The target is an anti-sigma factor antagonist from Alphaproteobacteria.

Target sequence: MDIERLEIDGVSVAAPVGRVDSNTARELETVLVPLFDEAKAIAVDFERLTYISSAGLRVVLIAAKLSKAKNVPLALSGLSQPVREVFQISGFAKLFAIHDNRAQAVAALAKS

Starting nanobody, numbered sequentially along the chain: EVQLVESGGGLVQAGGSLRLSCAASGFISFINFVDWYRQAPGKQRVVVASIDSGGITDYSNSVKGRFTISRDNAKNTVYLQMNSLKPEDTAVYYCAAVAQPSPGSPSEDYWGQGTQVTVSS

All structures and binding changes here are computational predictions, not measurements.

## Position 109

What happens when the binder's CDR3 takes D to Y at position 109?

The swap is predicted to destabilize the complex, so the starting design remains the parent sequence. D109 forms a salt bridge with target R58 and rests against target L61, while the variant cannot be placed reliably. Lost charge, added bulk or both may be responsible.

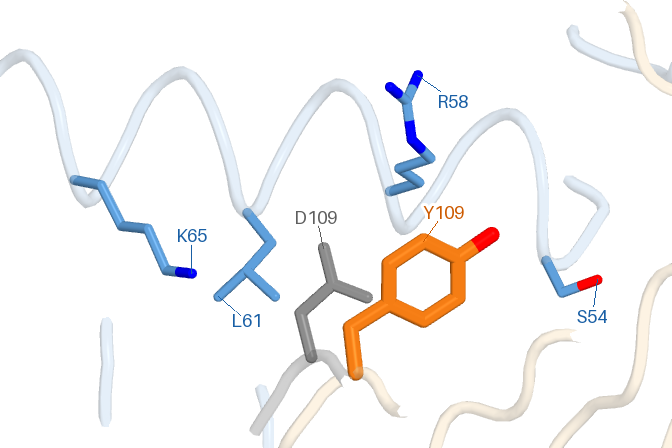
D to Y at position 109, with the old side chain gray, the new one orange, and target S54, R58, L61 and K65 blue. Dashes in these pictures mark polar contacts in a single prediction; a bond that most other predictions lack is treated as absent in the text.

## Position 58

How does D to N at position 58, in CDR2, fare?

A less stable complex is predicted, and the swap is dropped. Binder D58 hydrogen-bonds to target S22 but lies near the negative target D21. Although asparagine removes that repulsion, the variant has no dependable binding mode, suggesting that the carboxylate's hydrogen bonds matter more.

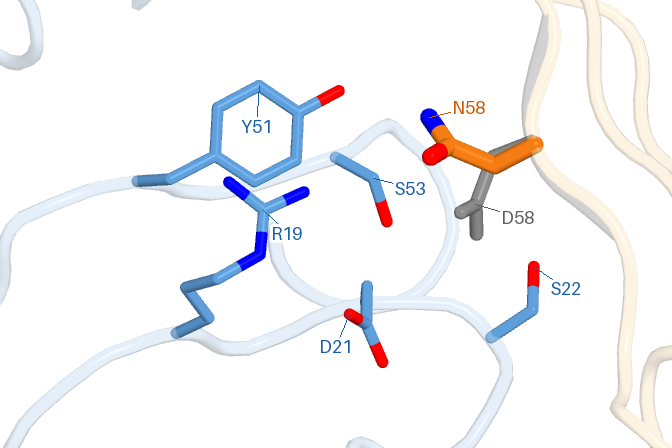
D to N at position 58, overlaid on the parent's pose near target R19, D21 and S22.

## Position 98

What does V to L at position 98, in CDR3, do?

It is predicted to stabilize the complex greatly, and this variant becomes the parent sequence. Valine touches target F92, whereas the longer leucine reaches target S54 and L57. Binder N32, F33 and S107 also gain contacts with target I89, V86 and S90, respectively, so leucine may seat the whole binder better.

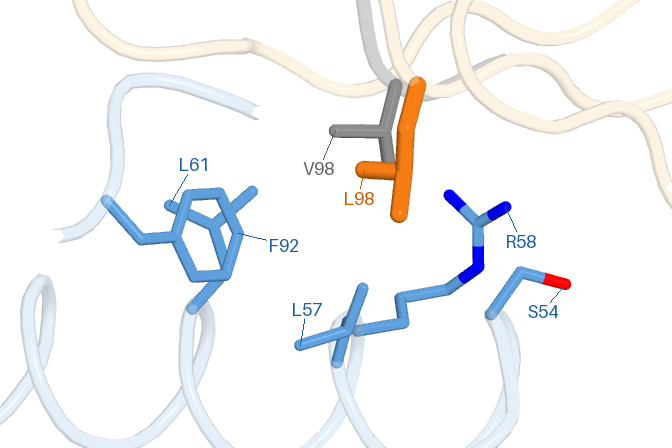
V to L at position 98, with target S54, L57 and F92.

## Positions 32, 50 and 107

What comes of combining N to V at position 32, S to T at position 50 and S to Y at position 107, one in each CDR?

The trio is predicted to destabilize the complex severely and is discarded. In the parent, N32 touches target I89 and S90, S50 hydrogen-bonds to target S54, and S107 bonds to the backbone of target S90. The variant has no reliable placement, and no single swap can be blamed.

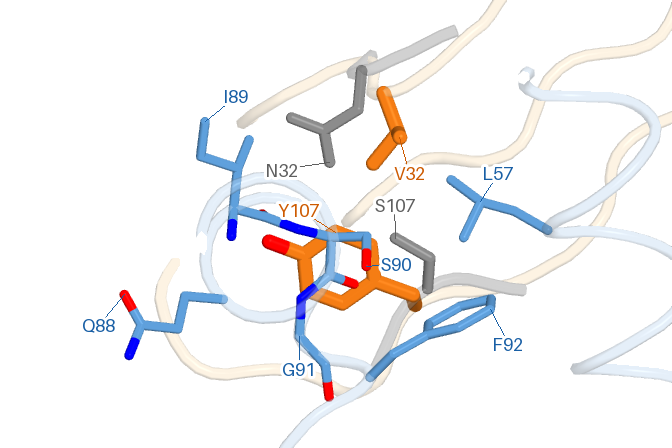
S to Y at position 107 and N to V at position 32, overlaid on the parent's pose near target I89, S90 and F92.

## Position 96

How does the complex respond to A to Y at position 96, in CDR3?

The prediction is destabilization, so alanine stays. Tyrosine lies against target R58, which alanine only grazes, but binder D35 loses its salt bridge to that arginine, and binder N32 and L98 lose some packing. The ring seems to disrupt more than it adds.

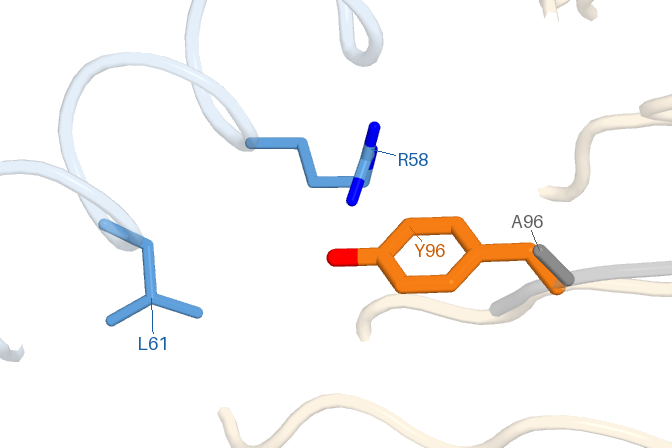
A to Y at position 96, with target R58 and L61.

## Positions 98 and 106

What if CDR3 takes L to I at position 98 and P to M at position 106?

Together they are predicted to destabilize the complex, and neither is kept. Isoleucine meets target R58 and F92 instead of S54 and L57, while methionine keeps proline's contact with target L95. Binder G104 loses its hydrogen bond to target K94. Either isoleucine's earlier branching or the loss of proline's rigidity could shift the loop.

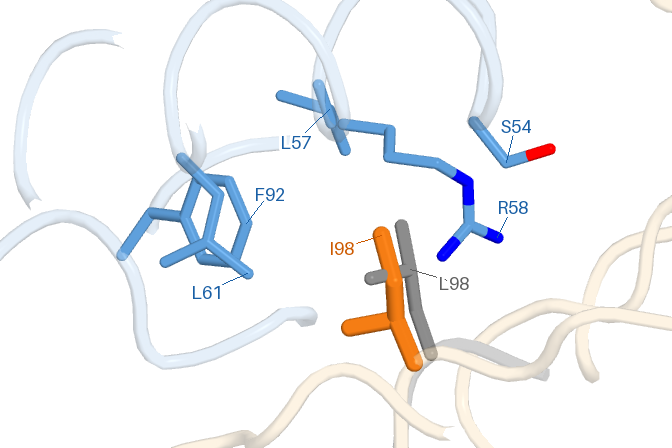
L to I at position 98, with target S54, L57, R58 and F92.

## Positions 106 and 107

What about P to W at position 106 with S to L at position 107?

Predicted stability is about the same, and the parent sequence stands. Tryptophan extends this CDR3 contact from target L95 to G91 and F92, and leucine retains the backbone bond to target S90. Binder N32 and F33 lose contact with target I89 and V86, perhaps cancelling the gain.

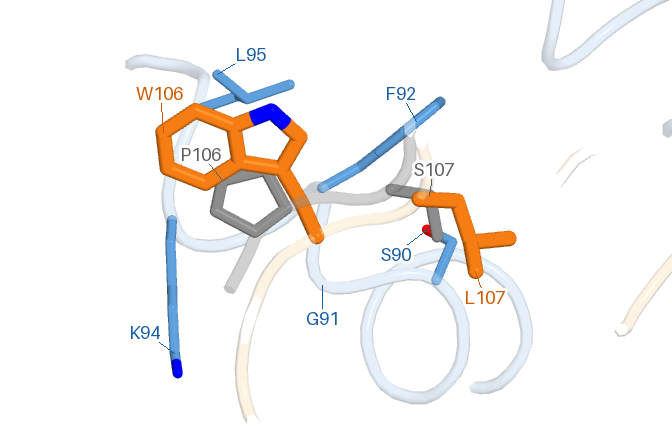
P to W at position 106 and S to L at position 107, with target S90, G91, F92 and L95.

## Positions 35, 105 and 108

What follows from D to I at position 35, S to A at position 105 and E to D at position 108?

Strong destabilization is predicted, with no trustworthy placement, and the variant is set aside. In CDR3, S105 only brushes the target and E108 makes no lasting contact. D35, in CDR1, hydrogen-bonds to target S54 and pairs with target R58. Isoleucine's side chain can do neither, making it the likeliest cause, though it is not tested alone.

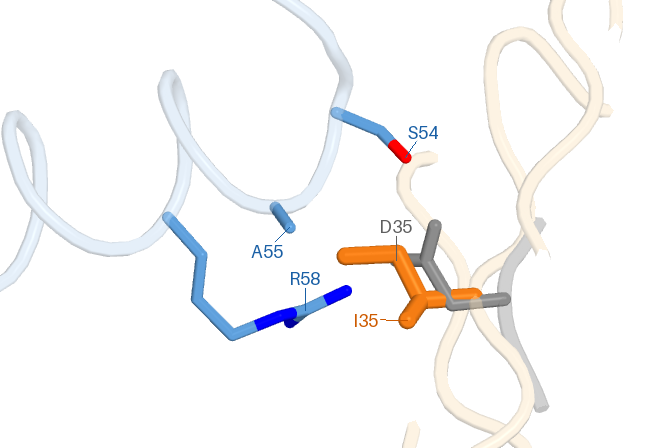
D to I at position 35, overlaid on the parent's pose near target S54, A55 and R58.

## Positions 100 and 109

How do Q to R at position 100 and D to S at position 109 fare together?

These CDR3 swaps are predicted to stabilize the complex, and both enter the parent sequence. Where glutamine hardly reaches the target, the longer arginine hydrogen-bonds to the backbone of target Q88 and I89. Serine trades aspartate's salt bridges with target R58 and K65 for a hydrogen bond to R58. Negative charge at 109 thus appears dispensable in this pairing.

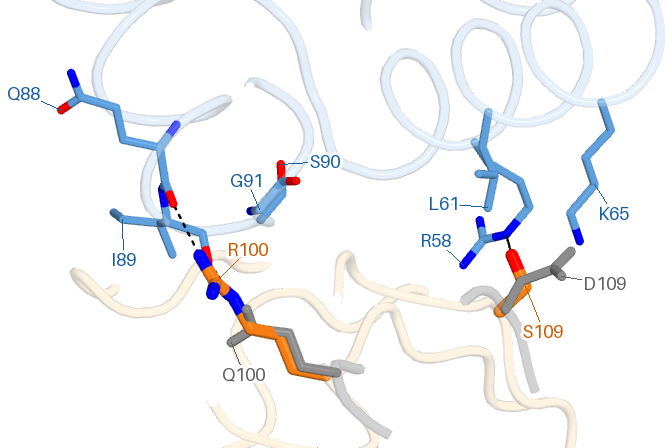
Q to R at position 100 and D to S at position 109, with target R58, K65, Q88 and I89.

## Positions 33, 100 and 106

What is the effect of F to E at position 33, R to L at position 100 and P to A at position 106?

The set is predicted to destabilize the complex sharply and is not kept. No convincing binding mode emerges. Glutamate puts charge where CDR1's F33 lies against target L57, V86 and I89, leucine lacks arginine's hydrogen-bonding tip, and alanine replaces the proline touching target L95. Each could contribute.

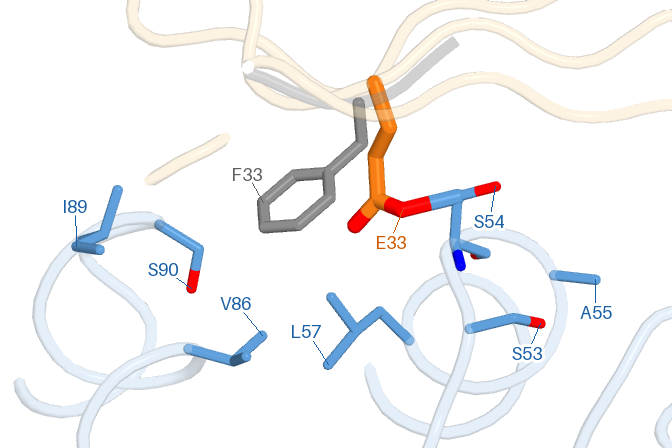
F to E at position 33, with target S54, L57, V86 and I89.

## Positions 33 and 35

What if CDR1 carries F to Y at position 33 and D to I at position 35?

The predicted complex is far less stable, so the parent sequence is retained. Tyrosine adds a hydroxyl to a ring in largely hydrophobic surroundings, and isoleucine removes the carboxylate that engages target S54 and R58. Neither variant containing I35 docks reliably, which casts suspicion on that swap without clearing tyrosine.

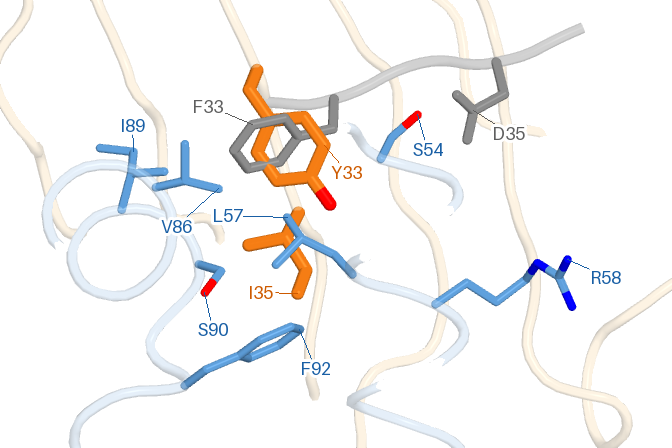
F to Y at position 33 and D to I at position 35, with target S54, L57, R58 and I89.

## Position 104

What does G to R at position 104, in CDR3, bring?

It is predicted to destabilize the complex, and glycine stays. Glycine's backbone hydrogen-bonds to target K94, while arginine finds no steady partner. Binder L98 and E108 gain packing, but P106 leaves target L95 and S107 loses its backbone-to-backbone bond with target S90. The loop's shape may depend on glycine's flexibility.

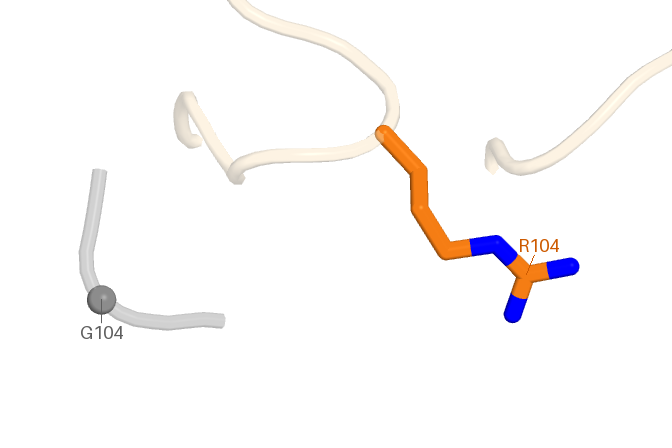
G to R at position 104, with the parent binder overlaid on the variant's pose.

## Positions 30, 32 and 107

Where do F to R at position 30, N to L at position 32 and S to A at position 107 lead?

They are predicted to stabilize the complex, and all three join the parent sequence. In CDR1, position 30 makes no steady contact either way, while L32 covers target S90 as well as I89, plausibly suiting that partly nonpolar surface. A107 keeps the backbone-to-backbone bond with target S90, which needs no hydroxyl. Binder A97 gains a backbone bond to target R58, though some other contacts disappear. The credit cannot be divided.

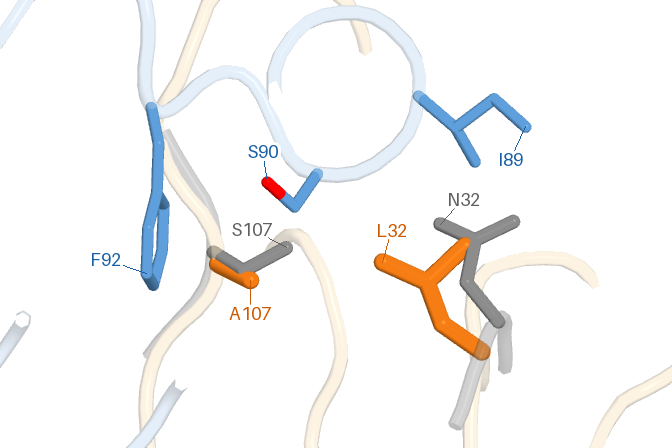
S to A at position 107 and N to L at position 32, with target I89, S90 and F92.

## Position 105

How does S to D at position 105, in CDR3, turn out?

Destabilization is predicted, so serine remains. Serine skims target S90, and aspartate holds no contact. Despite new packing elsewhere, the neighboring G104 and P106 let go of target K94 and L95, suggesting an unfavorable loop rearrangement.

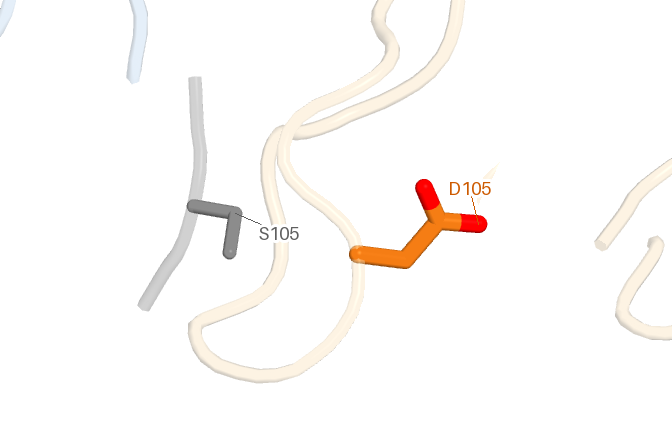
S to D at position 105, with the parent binder overlaid on the variant's pose.

## Position 101

And P to T at position 101, also in CDR3?

This swap is predicted to destabilize the complex and is left out. Neither residue steadily touches the target, although binder L98 loses contact with target R58. The contacts explain little here; proline may help hold the loop's shape.

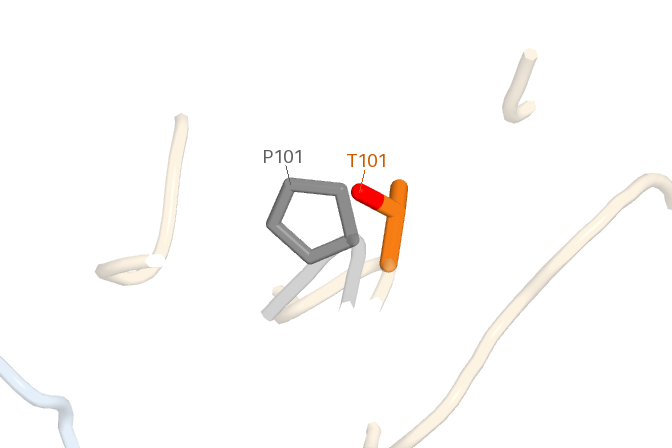
P to T at position 101 of the binder.

## Position 54

What happens with G to K at position 54, in the binder's CDR2?

The swap is predicted to leave stability essentially unchanged and is not adopted. Neither glycine nor lysine has a persistent target contact, so the added charge probably has little to act on.

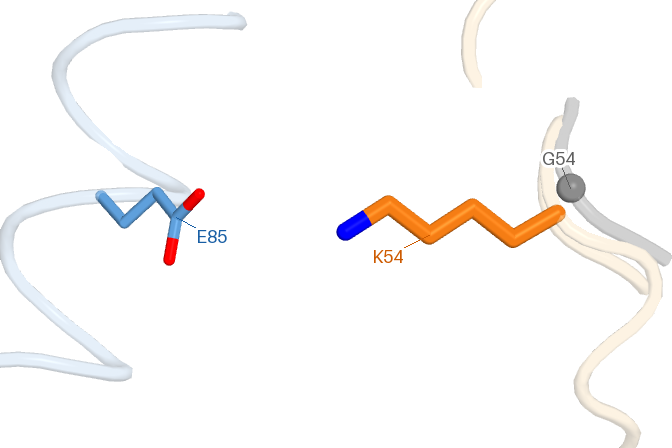
G to K at position 54, with target E85.

## Positions 104 and 107

What results from G to Y at position 104 and A to I at position 107?

This CDR3 pair is predicted to destabilize the complex greatly and is rejected. Tyrosine loses glycine's bond to target K94, and isoleucine touches target F92 but gives up the backbone bond to target S90. Losing both anchors probably outweighs the new packing.

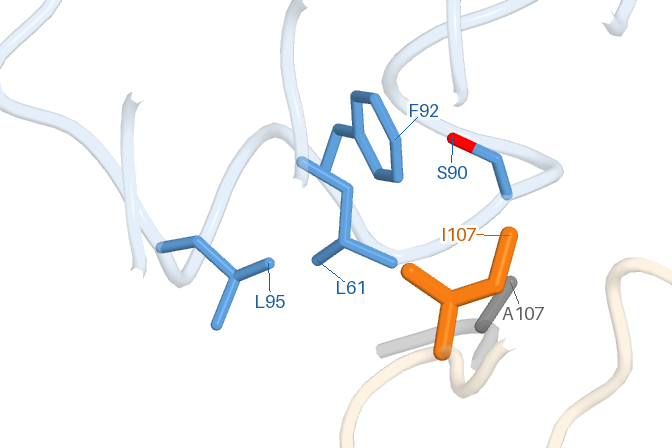
A to I at position 107, with target L61, S90, F92 and L95.

## The resulting design

Which variant comes out best?

It carries R30, L32, L98, R100, A107 and S109. Together these swaps are predicted to stabilize the complex greatly relative to the start, with moderate confidence in the modelled interface.

Its sequence: EVQLVESGGGLVQAGGSLRLSCAASGFISRILFVDWYRQAPGKQRVVVASIDSGGITDYSNSVKGRFTISRDNAKNTVYLQMNSLKPEDTAVYYCAALARPSPGSPAESYWGQGTQVTVSS

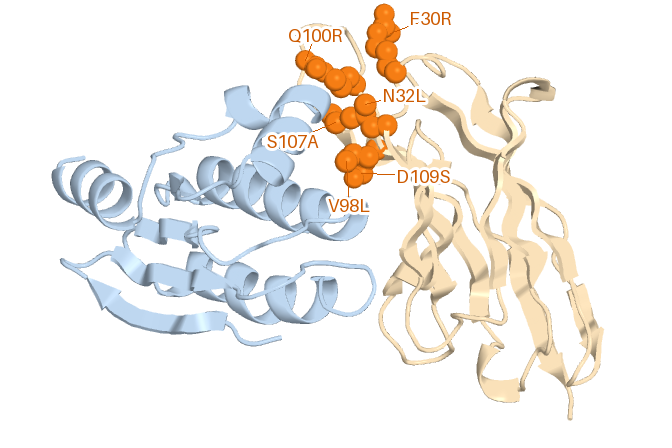
The whole final complex, with the target pale blue, the binder pale orange and the changed side chains as orange spheres.

What does this target want from a binder?

The predictions favor polar partners around target R58: an acidic D35, with hydrogen bonds from binder Y37, S109 and the backbone of A97. Beside these, they favor hydrophobic side chains, with binder F33 and L98 against target L57 and binder L32 against target I89. Only L98 shows its predicted benefit as a lone swap. At binder position 58, aspartate is preferred to asparagine opposite target S22.

They also favor a CDR3 that preserves hydrogen bonds involving the backbone: a long donor, R100, reaching target I89, glycine at 104 meeting target K94, and a residue at 107, such as alanine, that keeps the bond to target S90.

The predictions disfavor tyrosine at binder positions 96 and 109, bulk at 104, threonine at 101 and aspartate at 105, along with combinations that make 35 hydrophobic or 33 more polar. Extra packing is not expected to pay when it displaces established salt bridges or backbone bonds.